Substitutions in a nanobody against a Salipiger Tat signal domain protein

The target was a twin-arginine translocation (Tat) pathway signal sequence domain protein from Salipiger, or possibly one domain of it: MRHQDAGALTGAPVPMCEPGGLVIGSGFVAGAGWAMELAHLAPGHMASLILLARDLYPHGALHDEAYARALLGYDRAREAPEVATGIAMLDAAALGFGYRRYVDMPETLRAGLRQEIPDCAFLARLRRELVTGLYGQPEACAAL

The starting binder was a nanobody (VHH): EVQLVESGGGLVQAGGSLRLSCVASGIAIRDHIMAWYRQPPGNERDWVATIFGSLLNYADSVKGRFTVSRDNAKNTLYLQMNSLEPEDTATYYCWDANNDIWGQGTLVTVSS

This is the structural model for those sequences.
């Protein structure tokens, strides 16, 4: 296999085909019936965080917007670079398995990769933030 | 400096088996994403298998026939190749994804 080279994947110019049907644009991330403006996070990083959050706390009944709300605390000048670094770490590992990004990997490989990566500060913080931010929301706590 | 040295290639009849070795120096392979690639004659390098910790992944064309493993004490990566087919003929390379370092390759020829 060639690496999944960036060259072979350069044909997607505009609305990004993110896993889970999210759309990213300049300064926002959106899904079915919702959109969220971002002040500091790259929209692609928020989209990756939403998938990662769902990987960590899978709730099929929760809308992606609930995950996005739980993650909005990262949309700050201090936190955004830490997210960029954490996502880059996951993407570098994905490259070793022949994928351009973590979000491009099949679910079973993403799960295995998370088991092999030591619990770093990024993942540890993300787990803590999601407990509060996700389960403090009415639809997560009451409906599930 | 990091070095990877492959060995174990050779000529084998279809249906046969070979075991390739990749001895690493300058790194501890237990901590790295390690892979096997192969380059068939006149073609580009194709991914074969990857190991990271206990996580393994294989190309569809070799699943069930090839097994990647390692011996951390010997700092050696292995590729056990069974039920070889002529289409498996290639130069096989060991790759350290973390450092983007390749070995020199070992030639496997599978005769029909």
């Amino acid at each position: 296999m060639r690496h999944q080279d960036a060259g072979a994947l350069t044909g997607a110019p505009v609305p990004m085909c993110e896993p889970g049907g999210l759309v990213i644009g300049s300064g926002f991330v959106a899904g079915a019936g919702w959109a969220m403006e971002l002040a500091h996070l790259a929209p692609g990083h928020m989209a990756s965080l939403i998938l990662l959050a769902r990987d960590l706390y899978p709730h099929g009944a929760l809308h992606d917007e609930a995950y996005a709300r739980a993650l909005l605390g990262y949309d700050r000048a201090r936190e955004a670079p830490e997210v960029a670094t954490g996502i880059a770490m996951l993407d570098a590992a994905a490259l070793g398995f022949g994928y351009r990004r973590y979000v491009d990997m099949p679910e079973t490989l993403r799960a295995g990769l998370r088991q092999e990566i030591p619990d770093c500060a990024f993942l540890a913080r993300l787990r803590r933030e999601l407990v509060t931010g996700l389960y403090g929301q009415p639809e997560a706590c009451a409906a599930l | 400096e990091v070095q990877l040295v492959e060995s174990g290639g050779g000529l084998v009849q279809a249906g046969g088996s070979l075991r390739l070795s990749c001895v690493a120096s300058g790194i501890a392979i237990r901590d790295h994403i390690m892979a096997w690639y192969r380059q068939p004659p006149g073609n580009e390098r194709d991914w074969v298998a990857t190991i990271f910790g206990s996580l393994l992944n294989y190309a569809d064309s070799v699943k069930g026939r090839f097994t990647v493993s390692r011996d951390n004490a010997k700092n050696t990566l292995y590729l056990q190749m069974n039920s070889l087919e002529p289409e498996d003929t290639a130069t096989y390379y060991c790759w350290d994804a973390n450092n983007d370092i390749w070995g020199q390759g070992t030639l496997v020829t599978v005769s029909s």

Residues are numbered sequentially along each chain, without an antibody numbering scheme. The site spanned two largely helical stretches of the target, one around Gly96 and Phe97, the other from Leu109 to Ile117. It was mostly hydrophobic, with backbone groups and the acidic Glu116 available for hydrogen bonds. The nanobody met it chiefly through CDR2. All structures and outcomes here were computed, with a model's rating of the interface standing in for experiment.

The first step made the binder substitutions Phe52Arg+Ser54His. Phe52 lay against target Phe97, Leu113, Glu116 and Ile117, while Ser54 hydrogen-bonded to Glu116 through its backbone and side chain. Predicted binding was weaker than for the starting design, and the variant could not be placed reliably. A charge among hydrophobic residues may have been costly, but the two substitutions were not tested separately.

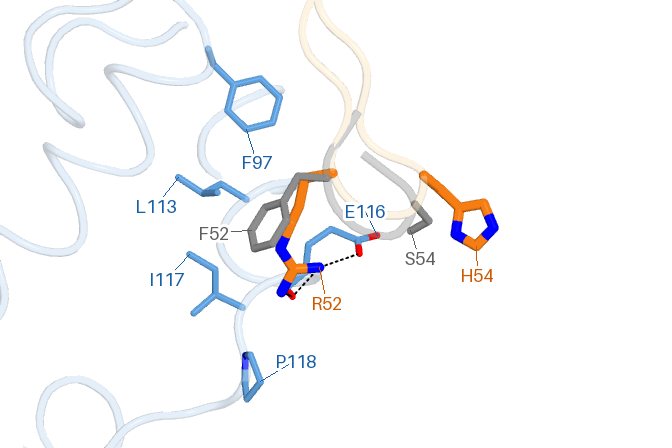
Phe52Arg+Ser54His, with old side chains in gray, new ones in orange, and target Phe97, Leu113, Glu116, Ile117 and Pro118 in blue. Throughout, dashed lines are the polar contacts of just the one model drawn; the text goes by what most predictions agree on, which may be fewer bonds.

Gly53Asn added a side chain where the binder only grazed target Glu116. The ranking was essentially unchanged, and the substitution was not kept. Asn53 rested against Glu116 and hydrogen-bonded to it, but the backbone bond from binder Ser54 disappeared, so gain and loss may have cancelled.

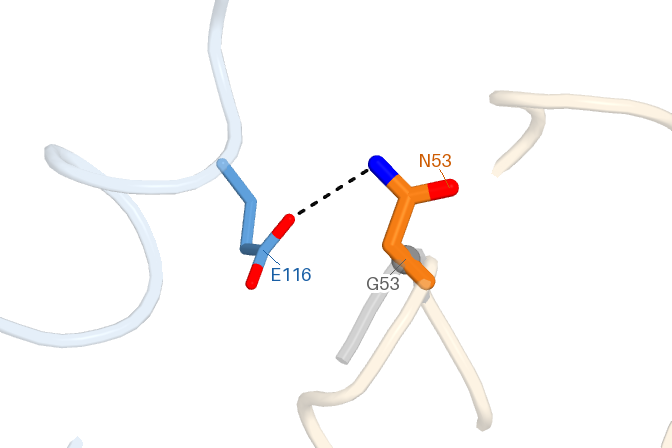
Gly53Asn beside target Glu116.

In CDR1, Ile33Thr replaced a residue that covered target Ala93, Gly96 and Phe97. It ranked worse, with an uncertain binding geometry. The smaller, more polar threonine probably suited this nonpolar patch less well.

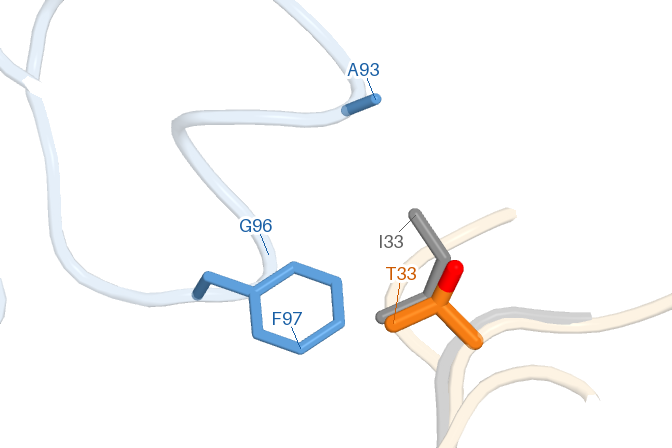
Ile33Thr overlaid on the earlier pose, with target Ala93, Gly96 and Phe97.

Gly53Asp returned to the glycine at the edge of target Glu116. Predicted affinity decreased, and no dependable pose emerged. Since the similarly sized asparagine had been tolerated, repulsion between the carboxylates is a plausible cause.

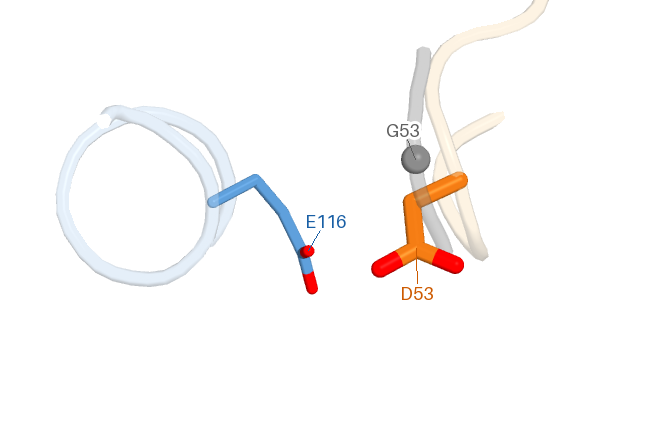
Gly53Asp beside target Glu116.

Asn57Val changed a side chain lying against target Phe97 and Leu109. It was computed to be unfavorable, and its contacts could not be established. Hydrophobic neighbors might seem to invite valine, but its branching close to the backbone may have fitted poorly.

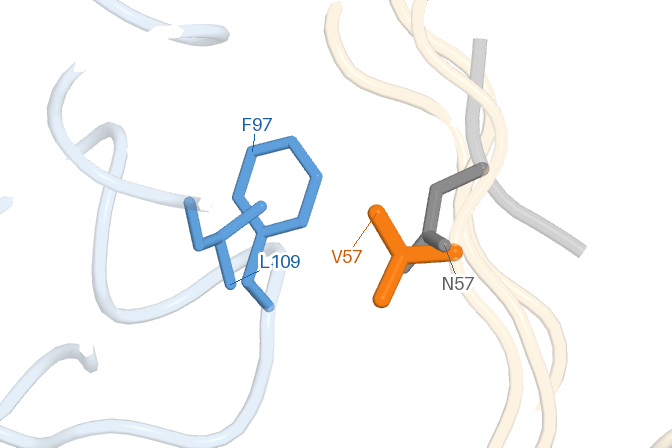
Asn57Val with target Phe97 and Leu109.

Gly53Leu+Ser54Met altered both the glycine near target Glu116 and the serine bonded to it. The pair was inferior by the score and gave no trustworthy pose. Losing the serine hydroxyl or surrounding a charge with nonpolar groups could each account for this.

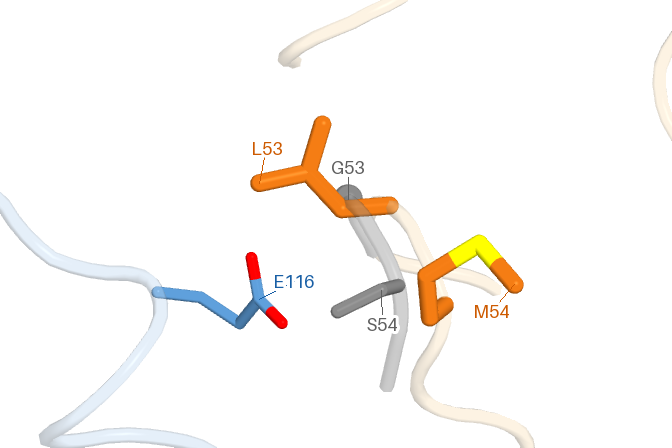
Gly53Leu+Ser54Met around target Glu116.

Next came Thr50Arg. The threonine touched target Gly96 and Phe97 and hydrogen-bonded to the Gly96 backbone. Predicted binding was much weaker, and the model settled on no clear arrangement. Arginine was probably too long for a position so close to the target's main chain.

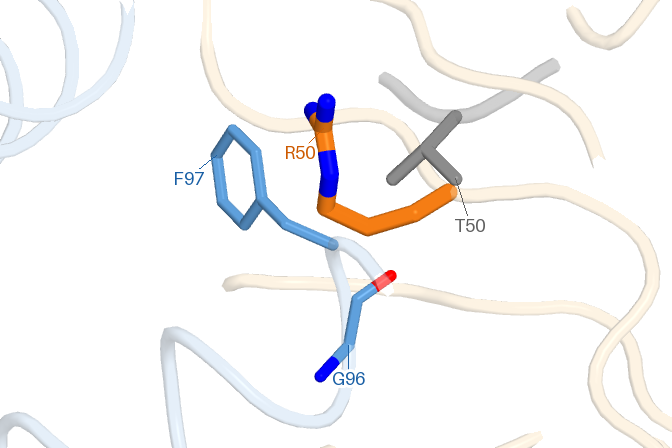
Thr50Arg with target Gly96 and Phe97.

Leu55Tyr exchanged a leucine nestled among target Phe97, Leu109, Gly112 and Leu113. The variant ranked far worse and lacked a reliable pose. Having no side chain, Gly112 likely leaves a shallow hollow in the helix that suits leucine better than a rigid, polar-tipped ring.

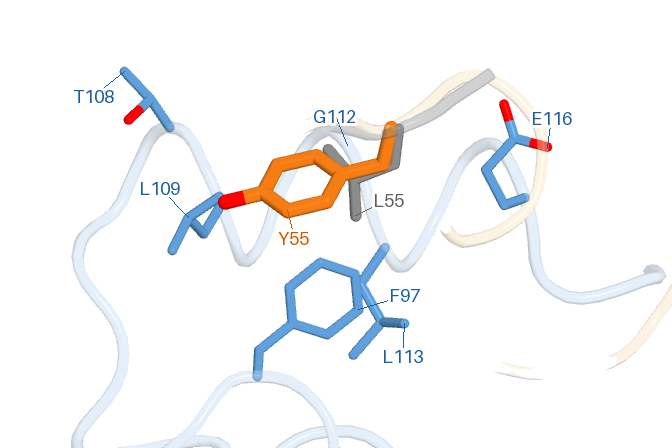
Leu55Tyr overlaid on the earlier pose, near target Phe97, Leu109, Gly112 and Leu113.

Phe52Met+Leu55Phe changed two residues that shared target Phe97 and Leu113. Predicted affinity decreased sharply, leaving the geometry in doubt. Both replacements were hydrophobic, which suggests that shape mattered too, though neither can be blamed alone. The starting nanobody remained the best design so far.

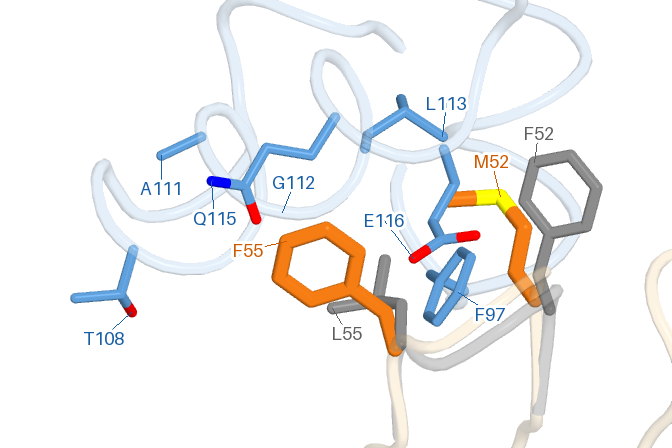
Phe52Met+Leu55Phe overlaid on the earlier pose, near target Phe97, Gly112, Leu113 and Glu116.

Gly53Asn+Ala97Gln paired the substitution near target Glu116 with one in CDR3, where binder Ala97 only brushed target Gly96. Predicted binding was stronger, and this became the best design so far. Asn53 again bonded to Glu116 at the expense of the Ser54 backbone bond. Gln97 hydrogen-bonded to the backbone of target Ala92 and Gly96, while binder Ile33 lost contact with Gly96. Because Gly53Asn alone had been neutral, the gain probably came from glutamine reaching the main chain.

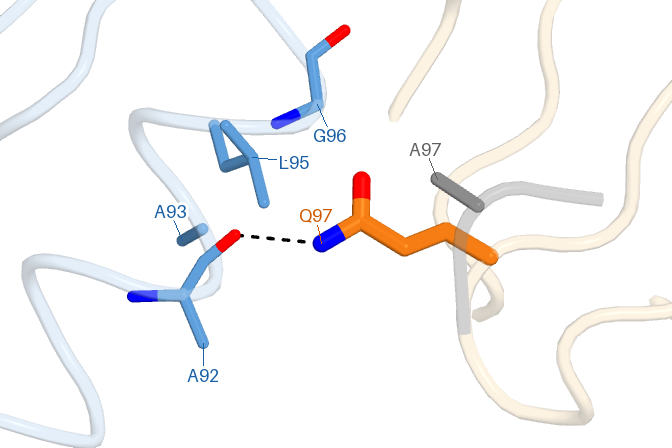
Ala97Gln with target Ala92, Ala93, Leu95 and Gly96.

On that background, Thr50Phe+Gln97Tyr replaced the side chains bonded to the target backbone at Gly96 and, for Gln97, also Ala92. The combination was computed to be highly unfavorable, had no credible pose and was dropped. Either ring may have crowded the helix while disrupting those bonds.

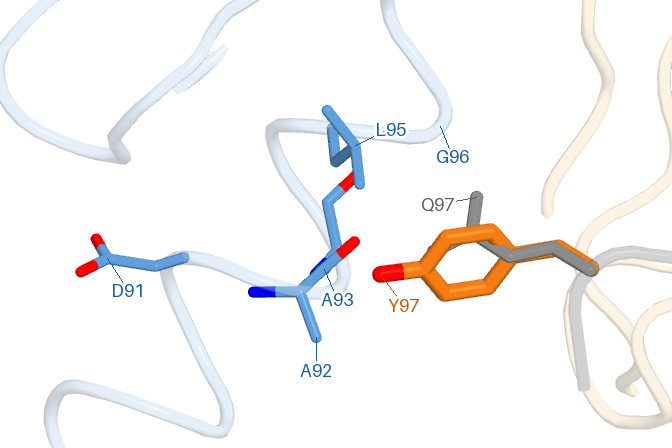
Gln97Tyr overlaid on the earlier pose, near target Ala92, Ala93, Leu95 and Gly96.

Thr50Ser removed a methyl group from the residue touching target Gly96 and Phe97. It ranked better and was carried forward. Ser50 kept the Gly96 backbone bond and the Phe97 contact but no longer pressed against Gly96. Binder Ile33 gained contact with Gly96 and Phe97, and binder Trp95 with Gly96, although Gln97 lost its bond to Gly96. The smaller residue seemingly let its neighbors settle closer.

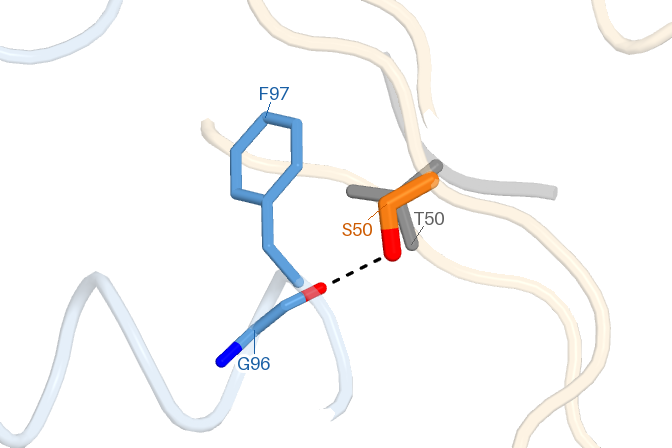
Thr50Ser with target Gly96 and Phe97.

Leu55Arg revisited the leucine facing target Phe97, Leu109, Gly112 and Leu113. It was far inferior by the score, and the nanobody could not be positioned with confidence. That nonpolar hollow presumably offered nothing to compensate for burying a charge.

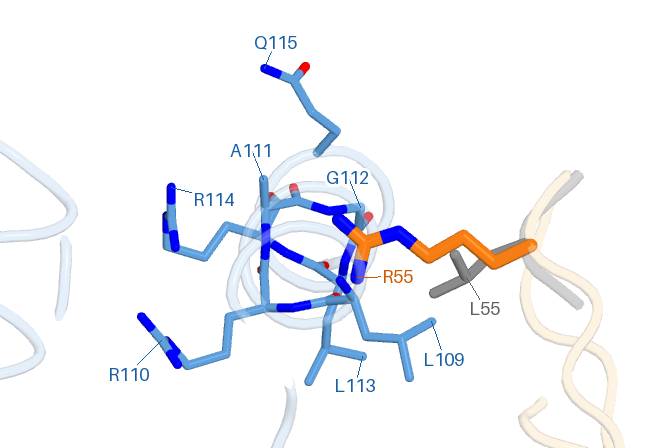
Leu55Arg overlaid on the earlier pose, along target Leu109 to Gln115.

Asn57Gly removed a side chain that touched target Phe97 and Leu109, at a position that by now also hydrogen-bonded to the Phe97 backbone. Predicted affinity increased greatly, making this the best design so far. Gly57 scarcely reached either residue, so the contacts do not explain the gain. Relief of crowding or backbone strain is possible and would also fit the result with valine.

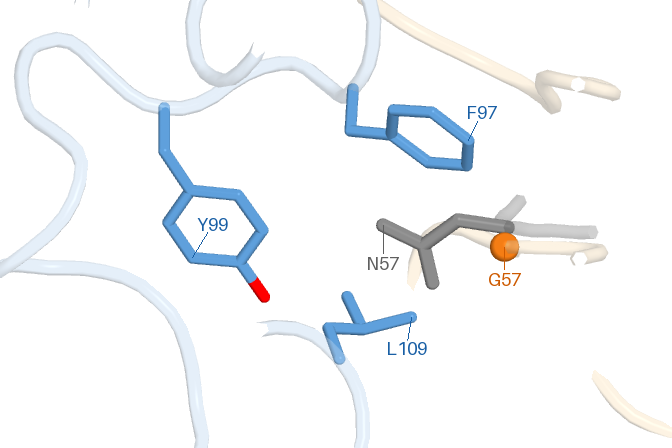
Asn57Gly with target Phe97, Tyr99 and Leu109.

Ser50Thr put the methyl group back on the residue that bonded to target Gly96 and touched Phe97. Predicted binding weakened, so serine stayed. Thr50 kept those interactions and again pressed on Gly96, but binder Ile33, Trp95 and Gln97 lost contact with target Phe97, Leu95 and Gly96, respectively. This supported the idea that the methyl held the surfaces apart.

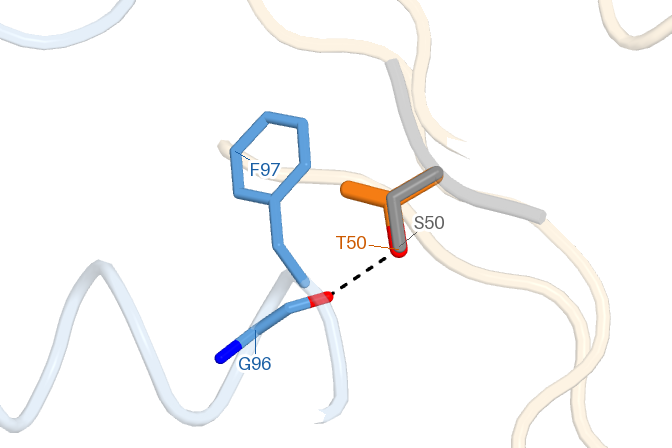
Ser50Thr with target Gly96 and Phe97.

Asn53Tyr+Leu55Phe replaced the asparagine bonded to target Glu116 and the leucine over Gly112. The pair ranked far worse. Tyr53 touched Glu116 without a hydrogen bond, while Phe55 kept the leucine's partners and added Glu116. The lost bond, an ill-fitting ring or both may have been responsible.

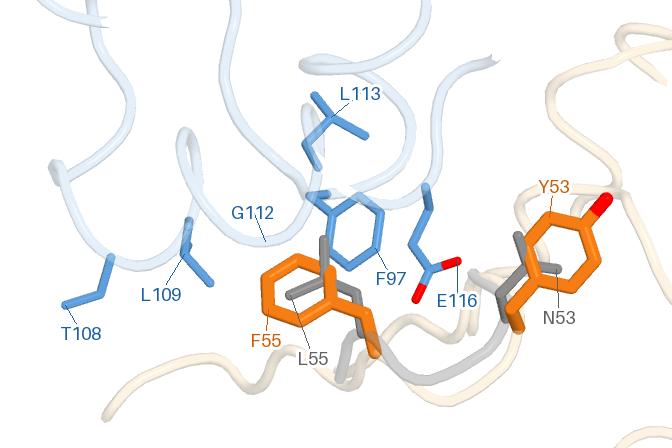
Asn53Tyr+Leu55Phe near target Phe97, Leu109, Gly112, Leu113 and Glu116.

Ser50Tyr changed the serine that met target Phe97 and the Gly96 backbone. Predicted affinity fell steeply, and no convincing pose was found. Tyrosine also carries a hydroxyl, but its ring probably could not fit the space.

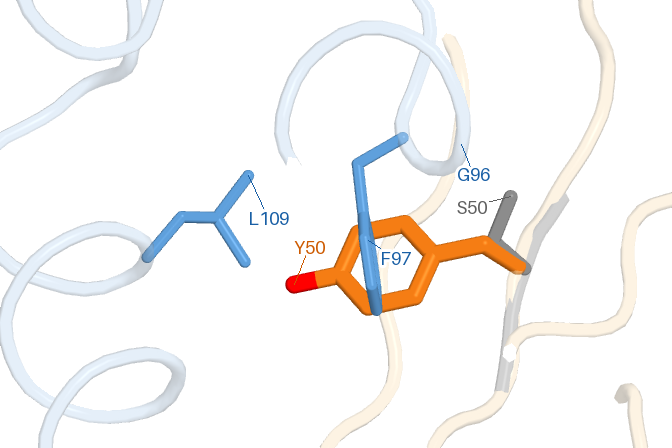
Ser50Tyr overlaid on the earlier pose, with target Gly96, Phe97 and Leu109.

The best design overall carried Thr50Ser+Gly53Asn+Asn57Gly+Ala97Gln: EVQLVESGGGLVQAGGSLRLSCVASGIAIRDHIMAWYRQPPGNERDWVASIFNSLLGYADSVKGRFTVSRDNAKNTLYLQMNSLEPEDTATYYCWDQNNDIWGQGTLVTVSS

It ranked far better than the start, and its interface was predicted with moderate confidence. The binder's framework also took part, with Tyr37 hydrogen-bonded to the backbone of target Leu95 and Trp47 lying against target Phe97, Gly98 and Tyr99.

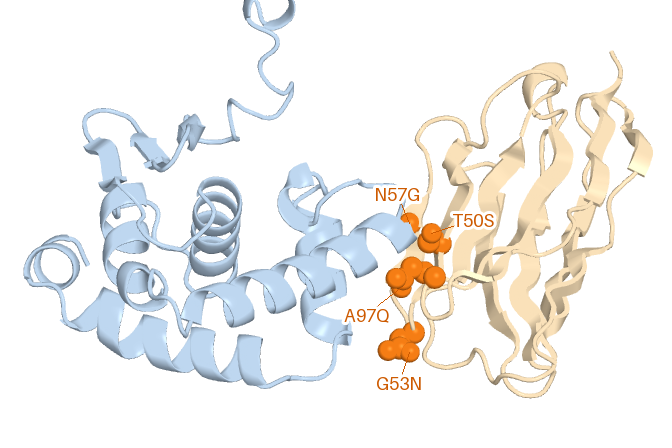
The final complex, with the target in pale blue, the binder in pale orange and the substituted side chains as orange spheres.

For this target, the predictions favored a close-fitting hydrophobic cover over Phe97 and the surrounding helical surface, supplied by binder Ile33, Phe52 and Leu55. Around it they favored neutral hydrogen-bonding side chains: a small serine at binder position 50 and a longer glutamine at 97 for the target backbone, and Ser54 for target Glu116, with Asn53 tolerated beside it. Glycine was preferred at binder position 57 despite making little contact. The predictions argued against bulk at 50, aromatic or positively charged residues at 55, an acid at 53, threonine at 33 and valine at 57.